Antibody design against a precorrin-2 dehydrogenase/sirohydrochlorin ferrochelatase

The target is the bifunctional precorrin-2 dehydrogenase/sirohydrochlorin ferrochelatase of Peptostreptococcus porci, possibly a single domain: MFFPMMIDIEQMKVLIVGGGKIAYRKYNNVAMYANNITIVAKSFNESFLKEEFLKDNTDVKLLEKGFELSDLDGYDMVYAATDDRALNMAISEHCHSKKILVNSVDNHENSSFINMG

The starting antibody Fv, with heavy (HC) and light (LC) chains each numbered sequentially: VH: QVQLVQSGAEVKKPGASVKVSCKASGYNFINSAIGWFRQAPGQGLEWIGDINPRKGRINYNEIFKGKATMTADTSTNTAYMELSSLRSEDTAVYYCSRRSNFEIVLYWGQGTLVTVSS VL: DIQMTQRPDSLSASVGDRVTMSCKSSQSIPPYVIGDNRPTWYQQKPGQPPKLLIYWASRRFSGVPDRFSGSGSGTDFTFTISSLQPEDIATYYCQNAKDGRFTFGQGTKVEIK

The predicted pose of the binder on its target:
């Protein structure tokens, strides 16, 4: 059952898995609040690669590689934001087993947190 | 429009220190790192270091550790670089810059000539 | 550290000519971090600071004319001016980075015949 709260995520390590439009929206949702954001994807939507993204995005790292479950280790908060439902489920299961906060963008039942608004 | 306006030219004697200022405008100062570079007369570009104004995170080129000290003042949108124990080979134009965290220098200041002579 | 070697050191060409220069890194860097091993190209006119032209090997910065382009991968990168203009007299620098450390090529000076 989800409990509403305000969490200070400034010092948290945040991982976004996926490089599409949904991942871009999740990044913009957290970018004003978190100082340590990594995004991993096989390829990135043009929104990540444009000059506008470069100019105002501090402390973000983009990893262009195939995703591996070991990439999740050491993060406090994860967005499973791929277009692959099976992968998003695997990410969520790994995060639950490791008590990493996870938001699965395609299924809130697999999530341990959701963003309001 | 983005501007990085540096302090004026300096003439110093060996062993002295110099502090170069860099006032930024036209963007949100805390959203980009300030990088510092130098270019000796007739030579190429050399990276000194950079500072992230949000948390004050600093990375120095190893050869400038102990030589250069970088600071930033978010209340005035101004970055500073101090060089200590100046030598004649420190004579160069010093540039501040707005850079991305993707290792790209987006905009450069006009440069500050520091001349070190006896 | 990664060394960047530019070729040629200087060149002279006529207005309208296609001008090409290269930048070679001393070793290949695994490129999975965006920005690593994807050189940036700068133009520096005499008495002026450098100016960004191309980033991530091939992307043109806003306001940069279409005649400027970049390409390449691995250790070999190319910068091209498709039709040289009088205002393109400058020294051009490639820049690579790894682990937050910047390295520049020595520059290619472009002159008009």
């Amino acid at each position: 059952m989800f409990f509403p709260m305000m969490i200070d995520i400034e010092q948290m390590k945040v991982l976004i898995v996926g490089g599409g439009k949904i991942a871009y929206r999740k990044y913009n949702n957290v970018a004003m609040y978190a100082n340590n954001i990594t995004i991993v994807a096989k390829s990135f939507n043009e929104s990540f690669l444009k000059e506008e993204f470069l100019k105002d995005n501090t402390d973000v790292k983009l990893l262009e590689k195939g995703f591996e479950l070991s990439d999740l280790d050491g993060y406090d908060m994860v967005y499973a934001a791929t277009d692959d439902r099976a992968l998003n489920m695997a990410i969520s299961e790994h995060c639950h087993s490791k008590k990493i906060l996870v938001n699965s963008v395609d299924n809130h039942e697999n999530s341990s947190f959701i963003n309001m608004g | 429009q983005v501007q990085l306006v540096q302090s004026g030219a300096e003439v110093k004697k060996p062993g002295a220190s110099v502090k170069v200022s860099c006032k930024a405008s036209g963007y949100n100062f805390i959203n980009s790192a300030i990088g510092w570079f130098r270019q000796a007369p007739g030579q190429g570009l050399e990276w000194i270091g950079d500072i992230n104004p949000r948390k004050g995170r600093i990375n120095y080129n190893e050869i400038f550790k102990g030589k250069a000290t970088m600071t930033a003042d978010t209340s005035t949108n101004t970055a500073y670089m101090e060089l200590s124990s100046l030598r004649s080979e420190d004579t160069a134009v010093y540039y501040c810059s707005r850079r991305s965290n993707f290792e790209i220098v987006l905009y450069w200041g006009q440069g500050t000539l520091v001349t070190v002579s006896s | 550290d990664i060394q960047m070697t530019q070729r040629p050191d200087s060149l002279s060409a006529s207005v309208g000519d296609r001008v090409t220069m290269s930048c070679k890194s001393s070793q290949s860097i695994p490129p999975y971090v965006i920005g690593d091993n994807r050189p940036t190209w700068y133009q520096q006119k005499p008495g002026q600071p450098p100016k960004l032209l191309i980033y991530w090997a091939s992307r043109r910065f806003s306001g940069v004319p279409d005649r400027f382009s970049g390409s390449g991968s691995g250790t070999d990168f190319t910068f091209t001016i498709s039709s040289l203009q009088p205002e393109d007299i400058a020294t051009y620098y490639c820049q690579n980075a790894k682990d937050g450390r910047f390295t520049f090529g020595q520059g290619t000076k472009v002159e008009i015949k």

All structures and outcomes here are model predictions that no experiment has checked.

1. LC V33S+R38N gives a predicted loss against the starting design, which remains the current lead. In CDR-L1, V33 lies against target K61 and L63, while R38 forms a salt bridge with target E64. Serine only grazes the target, and asparagine makes no lasting contact. Either the reduced packing or the missing charge pair could be responsible.

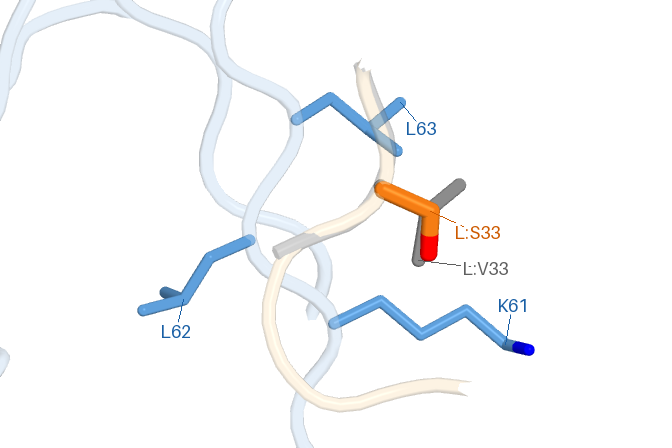
LC V33S near target K61, L62 and L63, with the old side chain gray, the new one orange and target residues blue. Dashes in these pictures mark polar contacts in a single prediction; the discussion ignores those that don't recur across predictions.

2. HC I104M+LC R38H is computed to be strongly unfavorable. In the current lead, I104 of CDR-H3 rests on target L54, and R38 pairs with target E64. Methionine is more flexible than isoleucine and histidine is mostly uncharged, but the candidate cannot be placed reliably, so neither explanation can be checked.

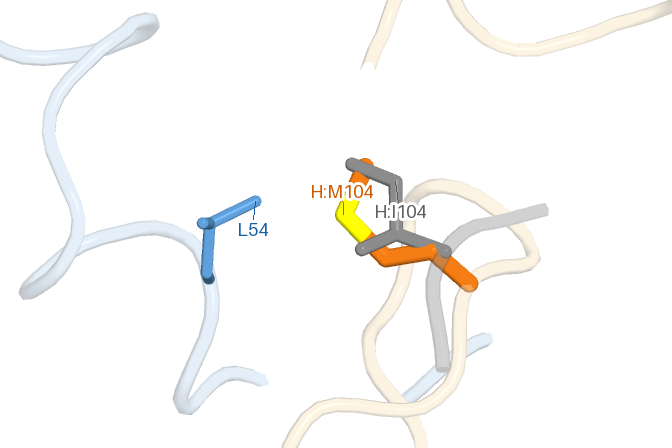
HC I104M beside target L54.

3. HC N31T+N101M brings a predicted loss. Position 31, in CDR-H1, skims the target with either residue. In CDR-H3, methionine gives up the hydrogen bond from N101 to the backbone of target N57 and lies against target F53, N57, T58 and V60. Broader contact does not ensure a better fit, although the threonine may share the blame.

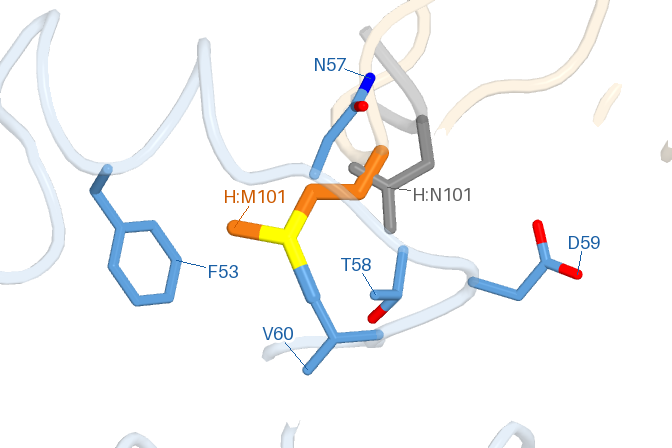
HC N101M with target F53, N57, T58, D59 and V60.

4. HC N52A+LC R59K is computed to be roughly neutral, and the current lead stays. Alanine removes a CDR-H2 hydrogen bond to target D59. In CDR-L2, lysine keeps the positive charge but loses arginine's salt bridge to target E46 and most of its contact with target L49. Neither polar link appears essential.

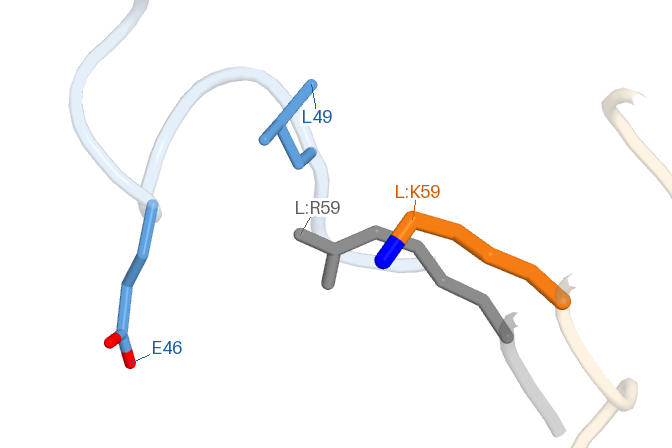
LC R59K near target E46 and L49.

5. HC S100G+N101A yields a predicted gain and becomes the current lead. Glycine, like serine, only brushes the target. Alanine trades asparagine's contacts with target N57 and T58 for packing and a backbone-to-backbone hydrogen bond with target L54. The backbones of HC A33 and R99 also gain hydrogen bonds to target T58. Smaller side chains plausibly let CDR-H3 settle closer, though the credit belongs to the pair.

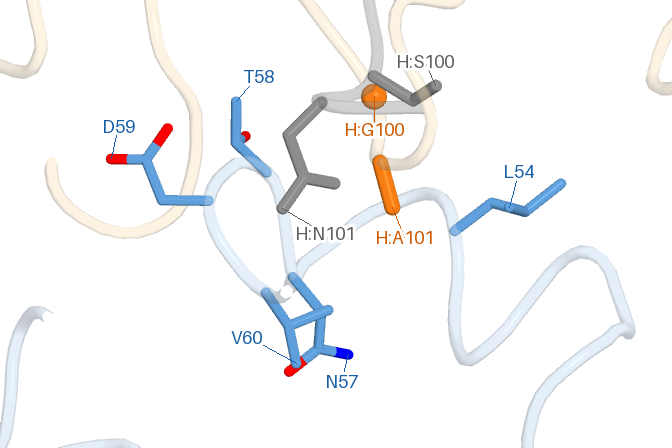
HC S100G+N101A with target L54, N57, T58, D59 and V60.

6. LC Y32W+F61H is computed to be unfavorable. Tryptophan preserves tyrosine's contacts with target L63 and K65 and its backbone bond to target E64. In CDR-L2, F61 lies against target E51 and K55, whereas histidine offers only a hydrogen bond to E51. Lost packing against those long side chains is the likelier cause, but tryptophan's bulk is not excluded.

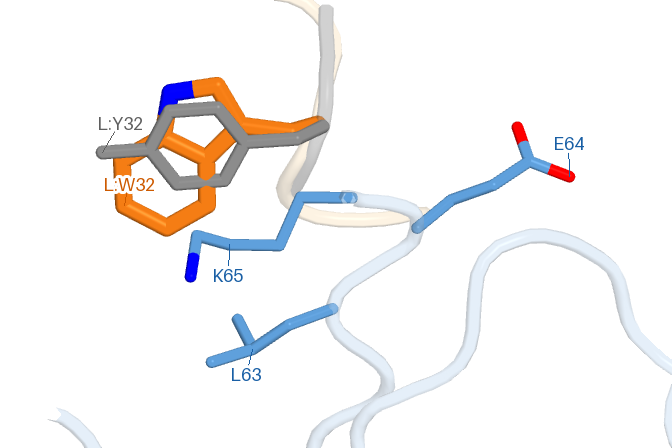
LC Y32W beside target L63, E64 and K65.

7. LC Y32I+I34L leaves the prediction essentially level and is not adopted. Both replacements keep the existing contacts, including backbone hydrogen bonds to target E64 and L62, respectively, although HC I104 slips off target L54. Main-chain pairing with this target strand seems able to accommodate different hydrophobic side chains.

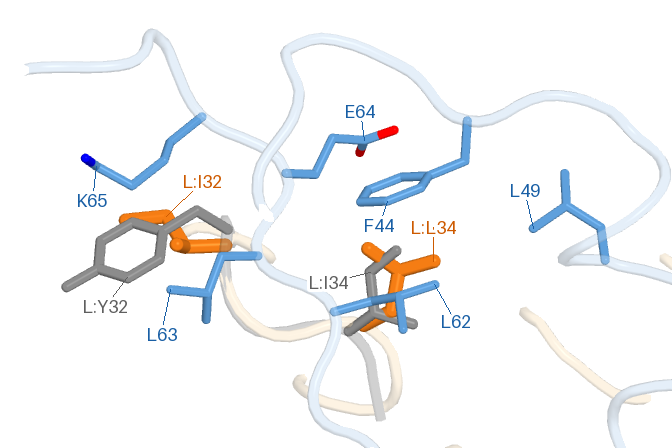
LC Y32I+I34L with target F44, L49 and L62 through K65.

8. HC R99M+LC R38I is also computed to be about neutral, so the current lead stands. Methionine loses arginine's packing against target T58 but keeps the hydrogen bond made by its backbone. Isoleucine abandons the salt bridge to target E64. That bridge therefore looks dispensable, which shifts suspicion toward LC V33S and HC I104M in candidates 1 and 2.

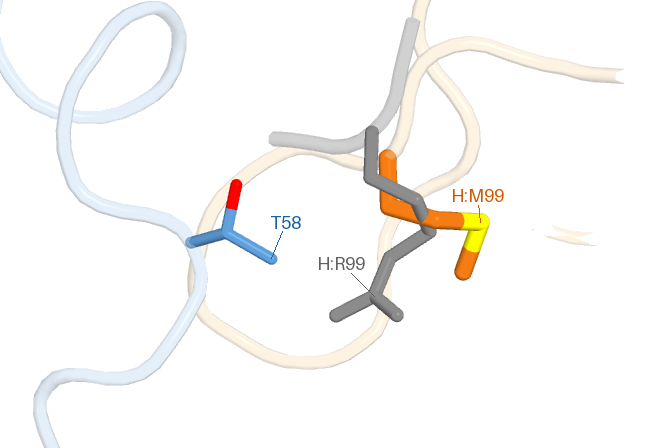
HC R99M beside target T58.

9. HC R98D+L106Q produces a large predicted loss, with no dependable binding geometry. In the current lead, R98 forms a salt bridge with target D56 and a hydrogen bond to the backbone of target K55, while L106 covers target L54 and K55. Aspartate would put like charges together, and glutamine would make a hydrophobic contact polar. Either could disrupt the grip of CDR-H3 on this helix.

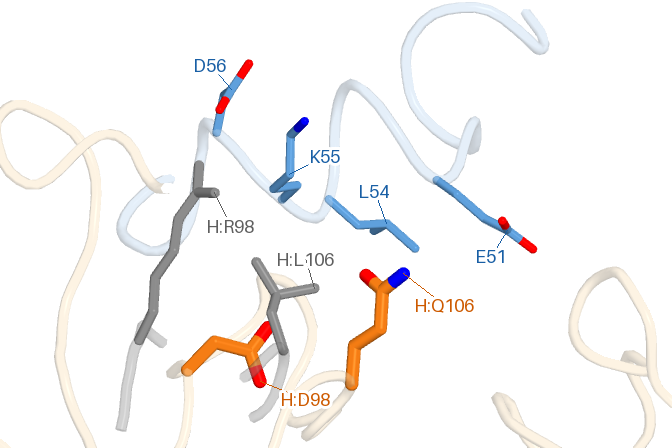
HC R98D+L106Q with target E51, L54, K55 and D56.

10. HC R54V+R99L makes no appreciable predicted difference and is set aside. R54, in CDR-H2, only grazes target M32, so valine has little to lose by making no contact. Leucine at 99 loses the hydrogen bond to target T58 and most of the packing there, again suggesting that this position is tolerant.

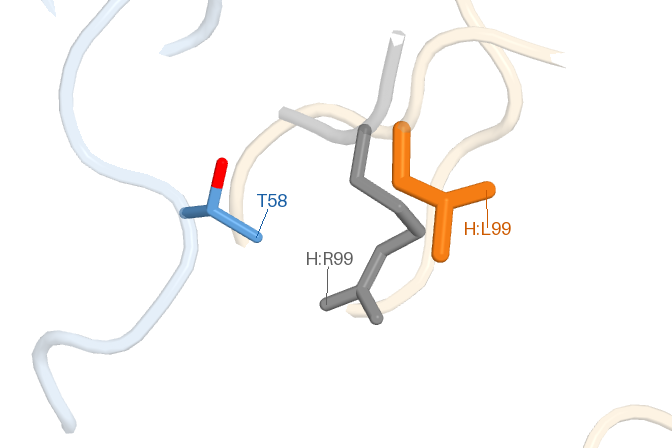
HC R99L beside target T58.

11. For HC R98K+LC R59P, the result is a predicted loss. Lysine retains the bridge to target D56 and the bond to the target K55 backbone, but not the packing against K55. Proline gives up target E46 and L49, and HC R99 loses its bond to target T58. Since candidate 4 tolerates losing the E46 bridge, poorer packing at HC 98 or proline's constraint on CDR-L2 may matter more.

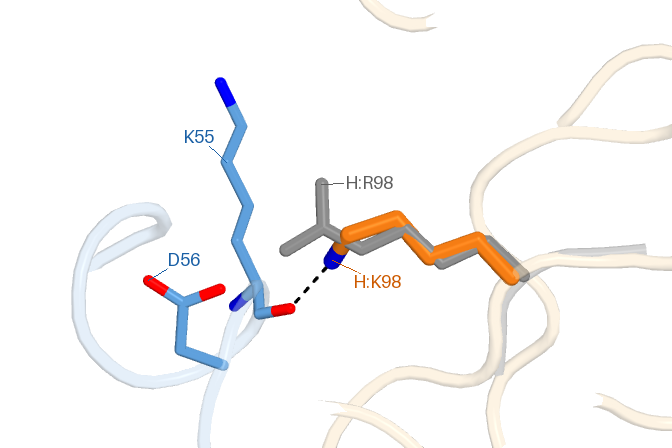
HC R98K with target K55 and D56.

12. LC Y55K+W56G is computed to be highly unfavorable, and its placement on the target is uncertain. In the current lead, framework residue Y55 contacts target E51 and L54, and W56 in CDR-L2 covers target L49. Replacing these rings with a charged chain and a glycine probably strips the cover from the helix's exposed leucines.

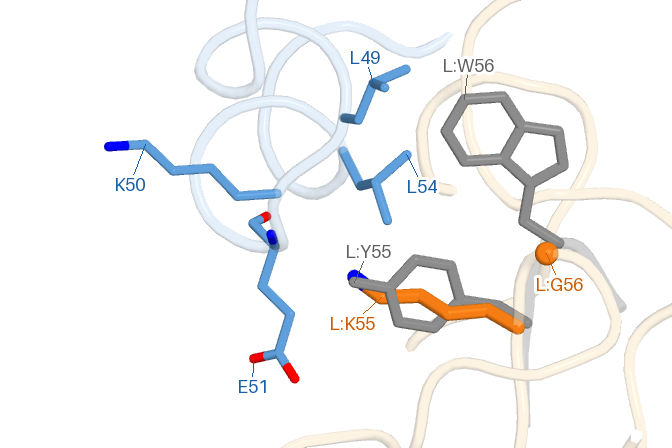
LC Y55K+W56G, laid onto the earlier design's pose, with target L49, K50, E51 and L54.

13. With HC N31S+L106D comes a large predicted loss, and no reliable complex emerges. In the current lead, N31 touches target D56, and L106 lies against target L54 and K55. Serine is a modest substitution, whereas aspartate brings a charge to a hydrophobic contact. Together with candidate 9, this suggests that position 106 needs a nonpolar residue, though neither candidate isolates it.

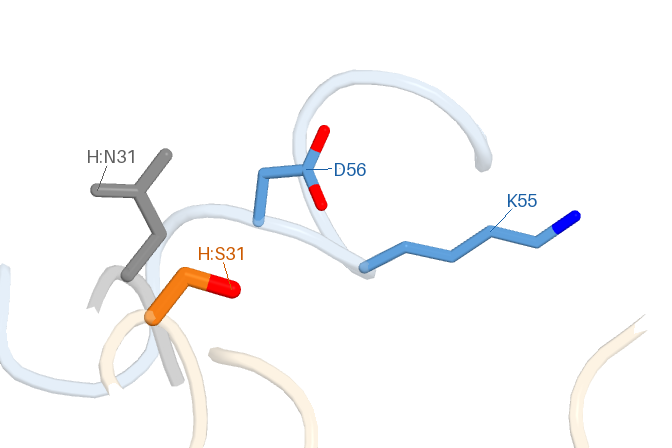
HC N31S near target K55 and D56.

14. HC P53I+LC D36E is computed to be favorable and becomes the current lead. Neither position, in CDR-H2 and CDR-L1 respectively, contacts the target consistently before or after. Nearby, HC N52 gains a hydrogen bond to target T58, and HC R99 now bonds to that residue's backbone. The backbone bonds from HC A33 and R99 disappear, as does the HC N31 contact with target D56. Loop reshaping is possible, but the contacts do not clearly explain the gain.

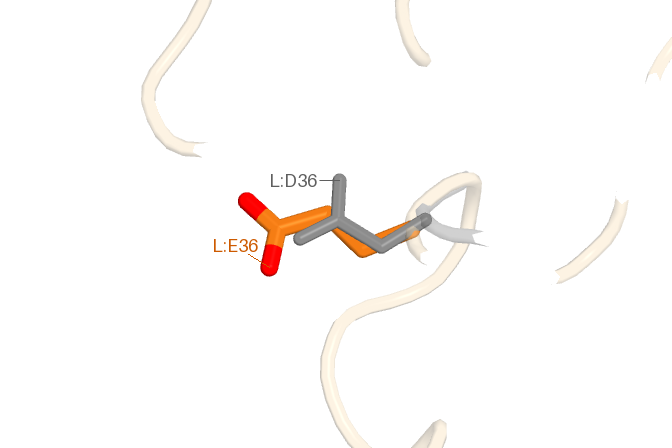
LC D36E, with no target residue close enough to be drawn.

15. HC R54K+K55N is computed to be neither favorable nor unfavorable and is not kept. Asparagine gives up lysine's hydrogen bonds to the backbones of target A31 and A34, stays against target N35 and bonds to target D59. The new K54 takes over the A31 bond. This edge of CDR-H2 seems to accept alternative polar arrangements.

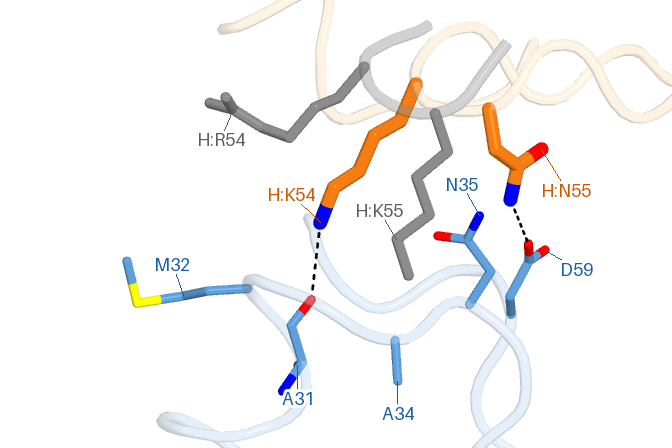
HC R54K+K55N with target A31, M32, A34, N35 and D59.

16. HC R54K+LC P30N gives no clear predicted gain or loss, leaving the current lead in place. Lysine skims target M32 as arginine does, and position 30 in CDR-L1 stays clear of the target. LC Y32 loses contact with target L63, and LC R59 its bond to the target L49 backbone, apparently at little cost.

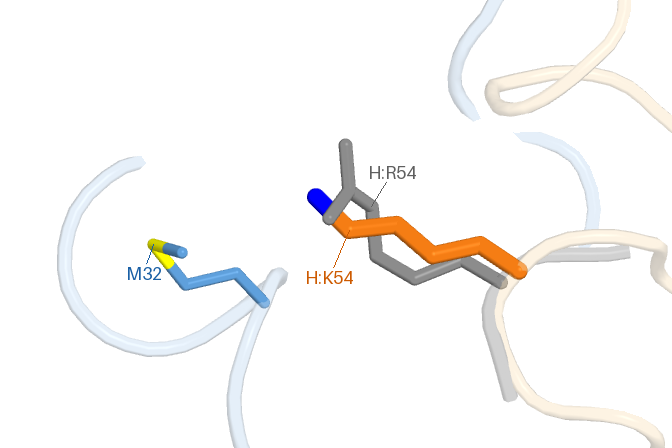
HC R54K near target M32.

17. LC R38L+Y55K results in a large predicted loss. Leucine drops the bridge to target E64, while lysine still reaches target L54 in place of tyrosine. Elsewhere, LC R59 loses its bonds to target E46 and L49, and HC R99 its bond to target T58. Because LC R38I is tolerated in candidate 8 and Y55K also appears in candidate 12, replacing the ring with a charge is the more probable cause.

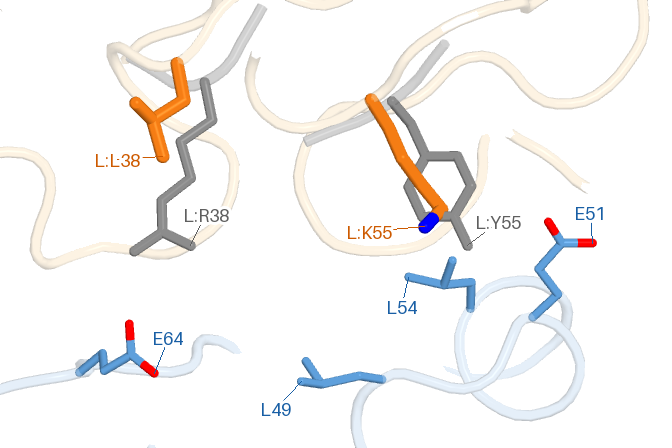
LC R38L+Y55K with target L49, E51, L54 and E64.

The best design overall is candidate 14, which carries HC P53I+S100G+N101A and LC D36E. It shows a large predicted gain over the start, with moderate confidence in the modelled interface: VH: QVQLVQSGAEVKKPGASVKVSCKASGYNFINSAIGWFRQAPGQGLEWIGDINIRKGRINYNEIFKGKATMTADTSTNTAYMELSSLRSEDTAVYYCSRRGAFEIVLYWGQGTLVTVSS VL: DIQMTQRPDSLSASVGDRVTMSCKSSQSIPPYVIGENRPTWYQQKPGQPPKLLIYWASRRFSGVPDRFSGSGSGTDFTFTISSLQPEDIATYYCQNAKDGRFTFGQGTKVEIK

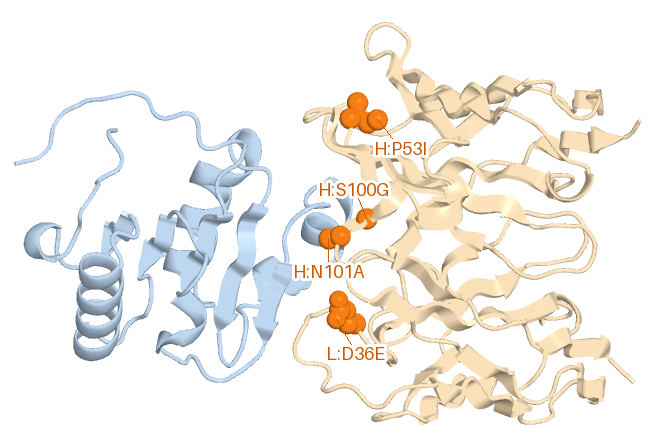
The final complex, with the target pale blue, the binder pale orange and side chains that differ from the start as orange spheres.

The predictions favor a binder that covers the target's L49, F53 and L54 with hydrophobic side chains. HC F102, I104 and L106 and LC Y55 and W56 supply that cover, with LC F61 against neighboring target E51. Arginine at HC 98 suits target K55 and D56, combining packing, hydrogen bonding and charge pairing. Small residues at HC 100 and 101 appear to let the backbone approach target L54. Along the target's K61 to E64 strand, the predictions favor backbone pairing through hydrophobic residues at LC 32 and 34, with valine kept at 33.

HC 52, 54, 55 and 99 look more tolerant, as do the salt bridges from LC 38 and 59. Since every change is made in a pair, the cautions remain inferences. The predictions argue against polar or charged residues at HC 106, lysine at LC 55, an acidic residue at HC 98, and trading away the aromatic rings at LC 56 and 61.